The target is a spore coat protein U domain-containing protein.

Target sequence: MFSFLPHKLCLVLSAILLSTTASISHAVTKQTFSGTQCESVYSASTVYGAGIGYQYGAIENNSSTHWGYIDCPVPRANGYSSGTIADLEVSVTDTDGGMWCTAINRNRFGDTVASETVYSTGTGDRVLDFGSVAGTAYEGYITVFCVLPKSGGKIHSIVLDLN

Starting minibinder: MKKITTANGIEYFAVVKKFDGLLFIDLYEIESPDYTEDDVADSDENAVIVLNSDDGKKVIGFSYLDGDEEQQKALEQAVKDANVKEYVEN

Folding the sequences together gives this model.
């Protein structure tokens, strides 16, 4: 009698715990990417690309005379739908106070579904907050394009929050 | 390359490129009659305007270090009026 009651309760509790742990284990909503996944739009053999390099987990514009034109892929954990993006943030260093990036939510063929441009409003380390960049596109993806200021403009990281 | 003149008479050479749904317009101020297209390759750009490539009109972003907002607006309007899609270089 005693062993029957504890045994049946133990089996039910084990089933509940297994169900709850399975649900918890797939709830990834935030992804952080290094700026080193970004690349120059222009070849390193050109004046616009020659100053672009990588240092300490960032892409950097070391040109004292030209802006850097940078494109960043932003992979998603689920590429089968471009459902709501809760937030997109880019951490940068702005050396002239005029840095900006545009985030583009794209359909599977690369067409723009939605875009958001954010300007830095001063110099130094900044977080550019793009919000949701909302749009619905089957199997869509995100890119971030930035104009890096001269003499040390950087992209350090990109944070994609799906929830 | 395309020459663009603002309403207040400032002239620029424009180098227009297309990349990934964007039009990049690099702008080089013509400060004297002696400044020609041959000088652009060795010059610092004064501004860059990035437009949506499909319509050639919507401004995606604008960099202009002089901090003169009136000239920035004048240049933006002149670029929109110039139909820069027709002058894309490769």
């Amino acid at each position: 009698m005693f062993s029957f009651l504890p045994h049946k309760l133990c089996l039910v509790l084990s089933a509940i715990l297994l169900s709850t742990t399975a649900s918890i284990s797939h709830a990834v909503t935030k992804q952080t990417f290094s700026g080193t996944q970004c690349e120059s739009v222009y070849s390193a053999s050109t004046v616009y690309g020659a100053g672009i390099g990588y240092q300490y987990g960032a892409i950097e514009n070391n040109s004292s005379t030209h802006w850097g034109y940078i494109d960043c892929p932003v992979p998603r954990a689920n590429g089968y739908s471009s459902g709501t993006i809760a937030d997109l943030e880019v951490s940068v260093t702005d050396t002239d106070g005029g840095m900006w990036c545009t985030a583009i939510n794209r359909n599977r063929f690369g067409d723009t579904v939605a875009s958001e441009t954010v300007y830095s409003t001063g110099t130094g380390d900044r977080v550019l907050d793009f919000g949701s960049v909302a749009g619905t596109a089957y199997e869509g993806y995100i890119t971030v394009f930035c104009v890096l200021p001269k003499s040390g403009g950087k992209i350090h990281s990109i944070v994609l929050d799906l929830n | 390359m395309k020459k663009i003149t603002t309403a207040n008479g400032i002239e620029y050479f424009a180098v227009v490129k297309k990349f990934d749904g964007l039009l990049f317009i690099d702008l080089y101020e013509i400060e004297s009659p002696d400044y020609t297209e041959d000088d652009v390759a060795d010059s610092d750009e004064n501004a860059v305007i990035v437009l949506n490539s499909d319509d050639g009109k919507k401004v995606i972003g604008f960099s202009y270090l002089d901090g003169d907002e009136e000239q920035q607006k004048a240049l933006e309007q002149a670029v929109k009026d110039a139909n820069v899609k027709e002058y894309v270089e490769n």

All structures and outcomes here are computed predictions, with no experimental confirmation.

The first step is F24D/G61R, and its status is predicted affinity far below that of the starting design. Binder F24 rests against target V41, Y42 and F145, while binder G61 only grazes target W100, T117 and Y119. The variant cannot be placed reliably on the target. Burying an aspartate in a hydrophobic patch is probably costly, but the bulky arginine could also be responsible.

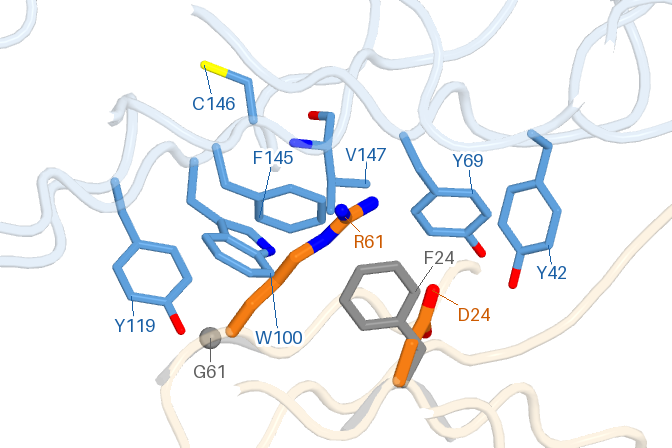
F24D/G61R laid onto the earlier pose, with old side chains gray, new ones orange and target residues, including Y42, W100, Y119 and F145, blue. Each close-up shows one of several predicted models, with close polar atoms joined by dashes; the discussion ignores those that don't recur across predictions.

With K17S/L22I, the binder is expected to bind far less tightly than the start, which remains the current lead. Binder K17 brushes target Y42, and binder L22 leans on target F145. No dependable complex emerges, so it is unclear whether the shorter serine or the differently branched isoleucine matters more.

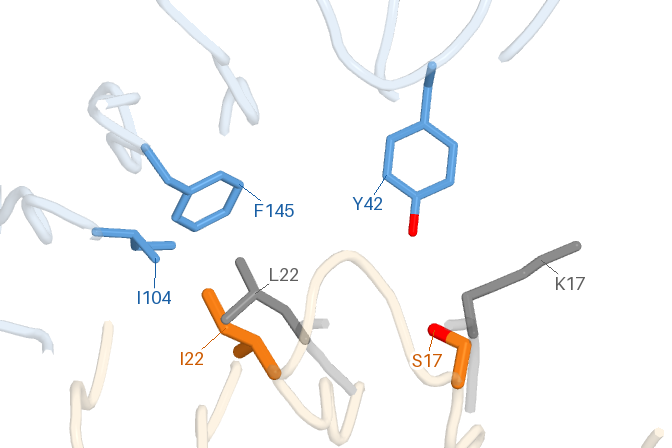
K17S/L22I beside target Y42, I104 and F145.

For D44F/V48R, the predicted binding verdict is strongly unfavorable. In the current lead, loop residue D44 touches target T65, and strand residue V48 sits against target W67 and Y69. Arginine may fit poorly where a compact valine meets those rings, though the paired mutations and an uncertain pose leave the cause open.

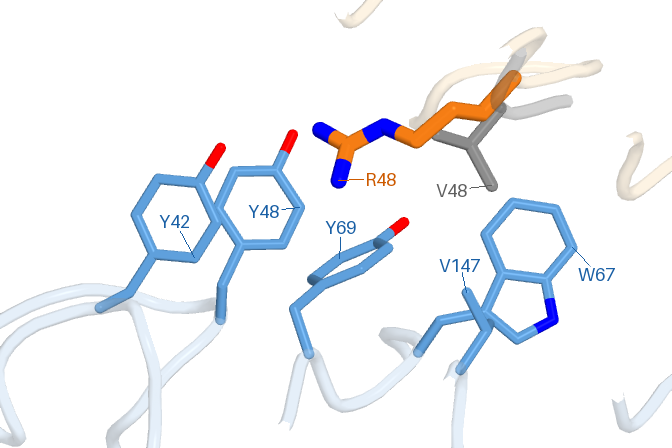
V48R among target Y42, Y48, W67, Y69 and V147.

In the D26R/A41E variant, recognition of the target is predicted to be better, making it the current lead. Binder D26 lay against target Y48 and Y69 and hydrogen-bonded to Y69. Arginine keeps that packing but bonds to target Y42 and Y48, while binder E45 takes over the bond to Y69. In exchange, binder F24 loses contact with target Y42, and E45 its bond to the target W67 backbone. Arginine's long reach and several donors plausibly suit this tyrosine cluster. Binder position 41, on a helix, makes no steady contact before or after, but its contribution is not separated out.

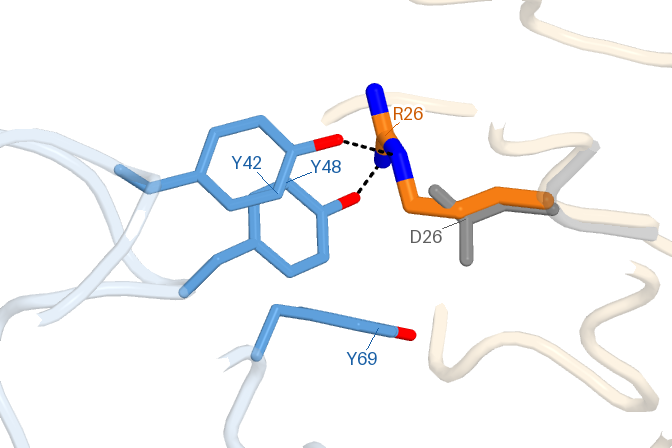
D26R with target Y42, Y48 and Y69.

E45Y seems to diminish predicted affinity sharply. In the current lead, E45 reaches from a loop to hydrogen-bond with target H66 and Y69 and lies along H66 and W67. A large, neutral ring may be unable to reproduce that arrangement, although there is no trustworthy pose to inspect.

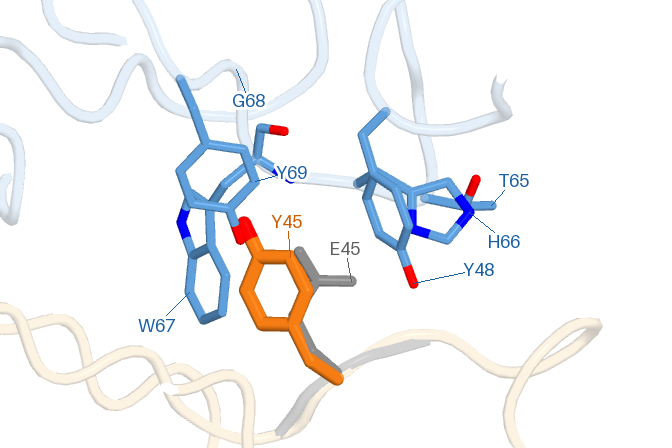
E45Y laid onto the earlier pose, near target Y48, H66, W67 and Y69.

S63A, applied to the current lead, yields a much looser binder in the prediction, with no well-defined placement. Binder S63 nestles against target W67 and hydrogen-bonds to target W100. Alanine removes only the hydroxyl, which suggests that this small polar contact matters a great deal.

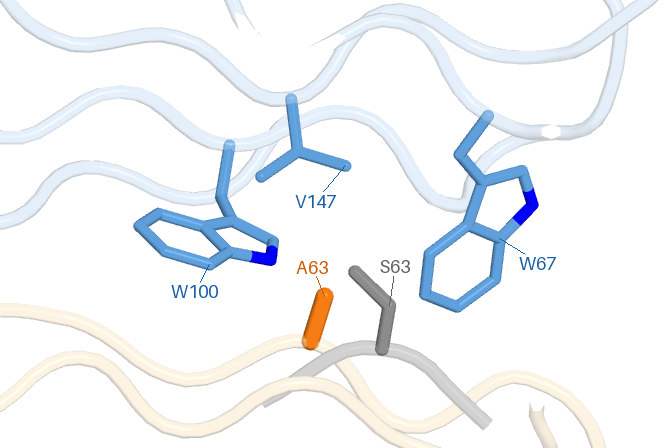
S63A next to target W67, W100 and V147.

The status of V48Q is diminished predicted affinity versus the current lead. Glutamine gives up valine's packing against target W67 and Y69 and finds no steady partner. The binder shifts: its L22, F24 and D44 leave target F145, V41 and T65, respectively, while its F19, F24 and D44 pick up target F145, Y42 and H66. A compact nonpolar side chain at binder position 48 appears to help hold the pose.

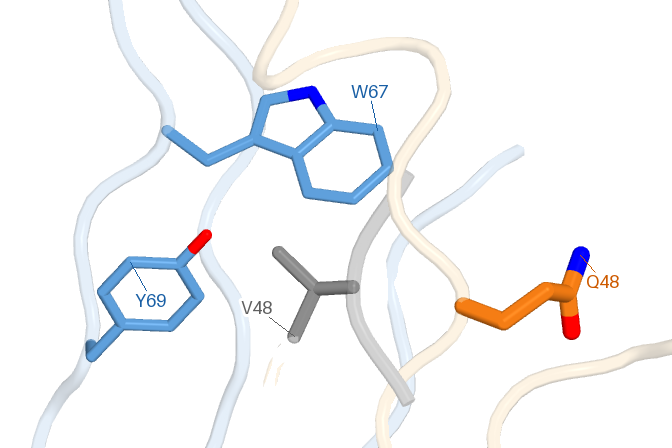
V48Q with target W67 and Y69.

With L22I/G61K, the binder is expected to bind far less tightly, and its placement becomes uncertain. In the current lead, L22 contacts target I104 and F145, and G61 skims target W100 and Y119. Both L22I and a long cation at position 61 have appeared in earlier unfavorable pairs, so this step cannot single out either.

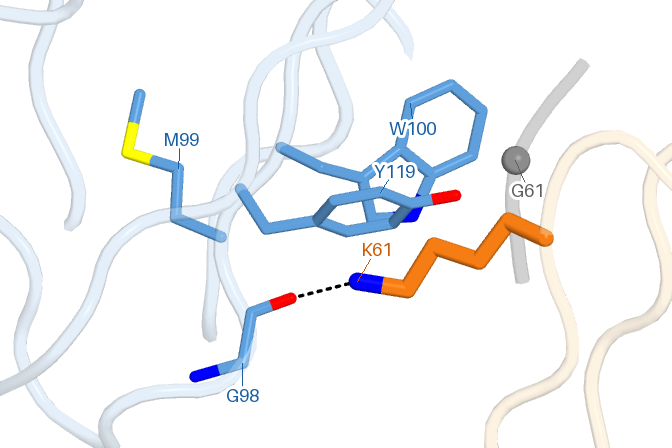
G61K near target G98, M99, W100 and Y119.

For F24V, the predicted binding verdict is favorable, and the mutation joins the current lead. Phenylalanine touched target V41 and F145; valine keeps F145 and trades V41 for target Y69. This strand position apparently needs no ring, and a branched aliphatic group may fit more comfortably against the target's aromatics.

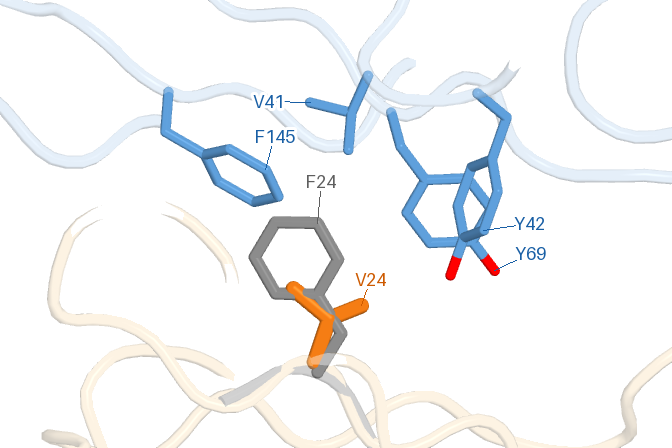
F24V among target V41, Y42, Y69 and F145.

In the I60L/S63M variant, modelled recognition of the target is far poorer. Binder L60 keeps the backbone hydrogen bond to target T117 but loses isoleucine's contact with target T102. Binder M63 spreads over target W67, G98, W100 and V147 without serine's bond to W100. Elsewhere, binder D44 swaps target T65 for a salt bridge with target K150, and binder E45 stops packing against target H66. As with S63A, the missing hydroxyl is a plausible cause, though I60L may contribute.

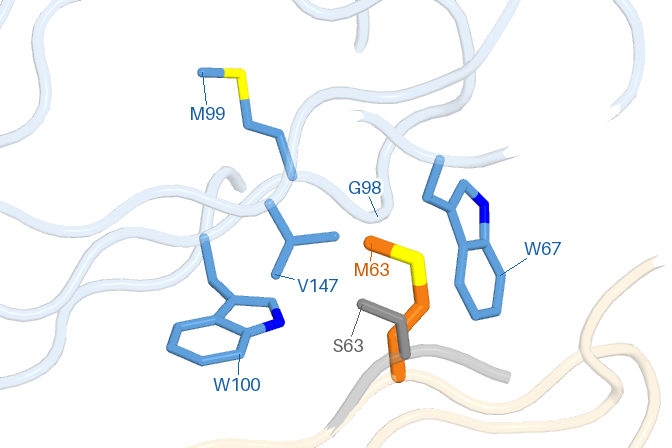
S63M with target W67, G98, W100 and V147.

D44T/E45I seems to diminish computed affinity greatly, leaving no convincing complex. In the current lead, D44 meets target T65, while E45 lies against target Y48, H66 and W67 and bonds to H66 and Y69. An isoleucine side chain cannot form those hydrogen bonds, which may explain part of the loss.

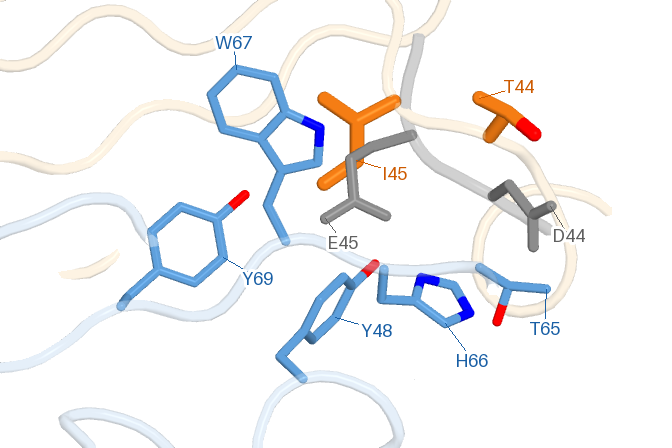
D44T/E45I beside target Y48, T65, H66, W67 and Y69.

V24I/F62L, applied to this binder, yields a tighter predicted binder and becomes the current lead. Binder I24 retains valine's partners, target Y69 and F145, perhaps filling the space more fully. Binder L62 keeps the backbone hydrogen bond to target Y119 and adds one to target W100, suggesting that its strand settles more closely. Either mutation could supply the gain.

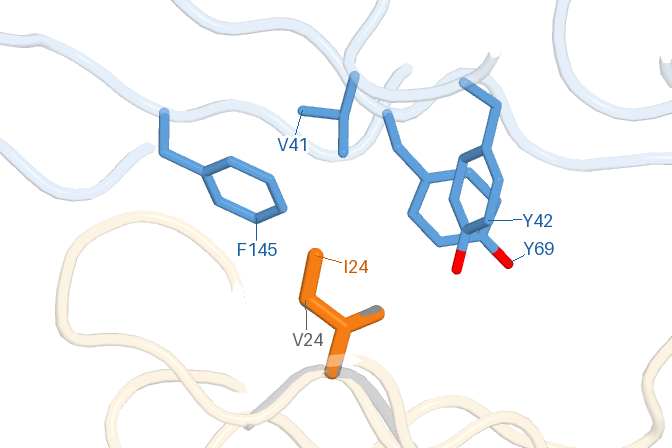
V24I among target V41, Y42, Y69 and F145.

The status of N46F/G61K is predicted affinity far below the current lead. Binder N46 lightly touched target W67, as binder G61 did target W100 and Y119, and neither replacement makes a steady contact. Other contacts rearrange: binder Y28 loses its hydrogen bond to target Y48, for example, while binder D44 moves from target T65 to K150. Every pair replacing G61 has fared badly, hinting that glycine suits this strand without proving it.

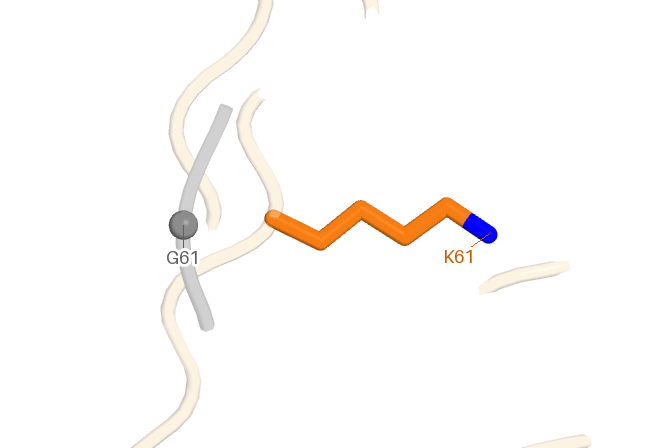
G61K with the old binder laid onto the new pose and no target residue close enough to draw.

With I60V, the binder is expected to bind about as tightly, so the current lead keeps I60. Valine preserves the packing against target T102 and the backbone bond to target T117, and also touches target W100. Branching at the beta carbon, which leucine lacks, may be what maintains the T102 contact.

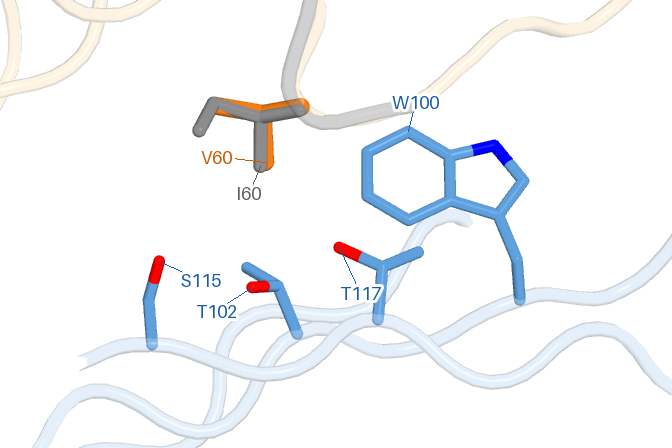
I60V with target W100, T102, S115 and T117.

For D20G/E45Y, the predicted binding verdict is strongly unfavorable. Binder G20 keeps the backbone bond to target R106 and escapes the like charge of target D71, but forfeits the salt bridge to R106. Binder Y45 packs broadly and bonds to target Y69 and the W67 backbone, yet loses glutamate's bond to target H66. Binder R26 also slips off target Y69. Since E45Y was damaging alone, the cost of losing the salt bridge remains unknown.

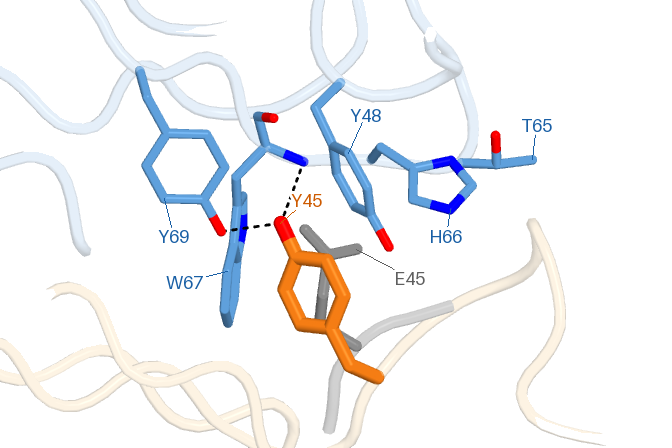
E45Y beside target Y48, T65, H66, W67 and Y69.

In the S43Q variant, predicted recognition of the target is intact but no better, and the current lead stands. Both side chains only graze target H66, so this binder loop position probably contributes little.

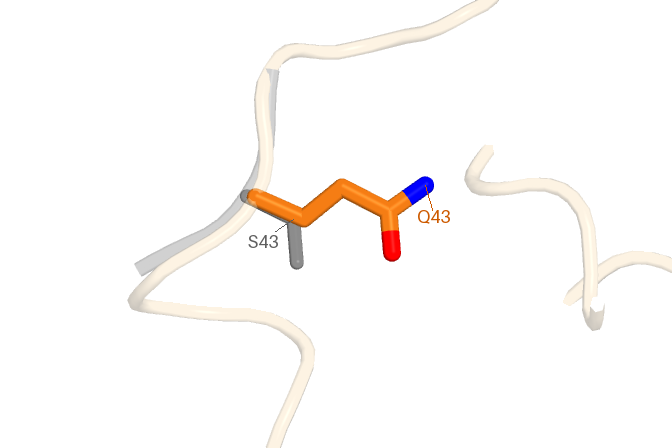
S43Q, with no target residue close enough to draw.

The best design of the series carries F24I/D26R/A41E/F62L and is predicted to bind far better than the start.

Final sequence: MKKITTANGIEYFAVVKKFDGLLIIRLYEIESPDYTEDDVEDSDENAVIVLNSDDGKKVIGLSYLDGDEEQQKALEQAVKDANVKEYVEN

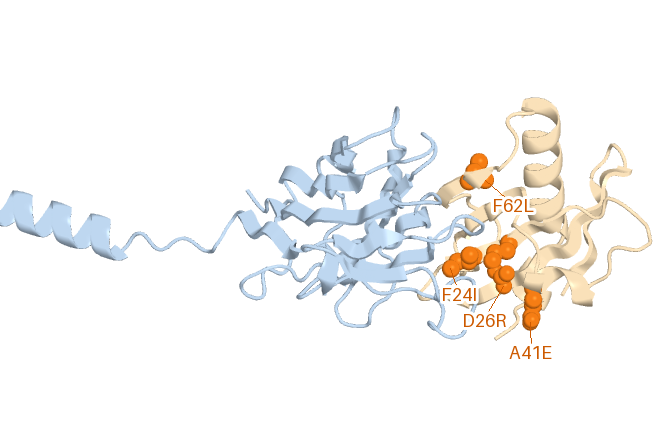
The final complex, with the target pale blue, the binder pale orange and the side chains of F24I/D26R/A41E/F62L as orange spheres.

The predictions favor a binder that meets this target's aromatic surface with aliphatic side chains and well-placed hydrogen bonds. That means isoleucine or valine at binder position 24 against target Y69 and F145, valine at 48 against target W67 and Y69, and a beta-branched residue at 60 against target T102. For polar contacts, they favor binder R26 reaching target Y42 and Y48, binder E45 bonding to target H66 and Y69, and binder S63 bonding to target W100.

The best design also has backbone bonds from its I60 and L62 to target T117, W100 and Y119. It keeps hydrophobic contacts through its F19, L22 and V50, a hydrogen bond from its Y28 to target Y48, and a salt bridge from its D20 to target R106, though none of these is tested alone.

The predictions disfavor glutamine at binder position 48, tyrosine at 45 and loss of the hydroxyl at 63. Less certainly, because the evidence comes from pairs, they argue against a charge at 24 or 48, isoleucine at 22 or 45, and a long cation in place of G61.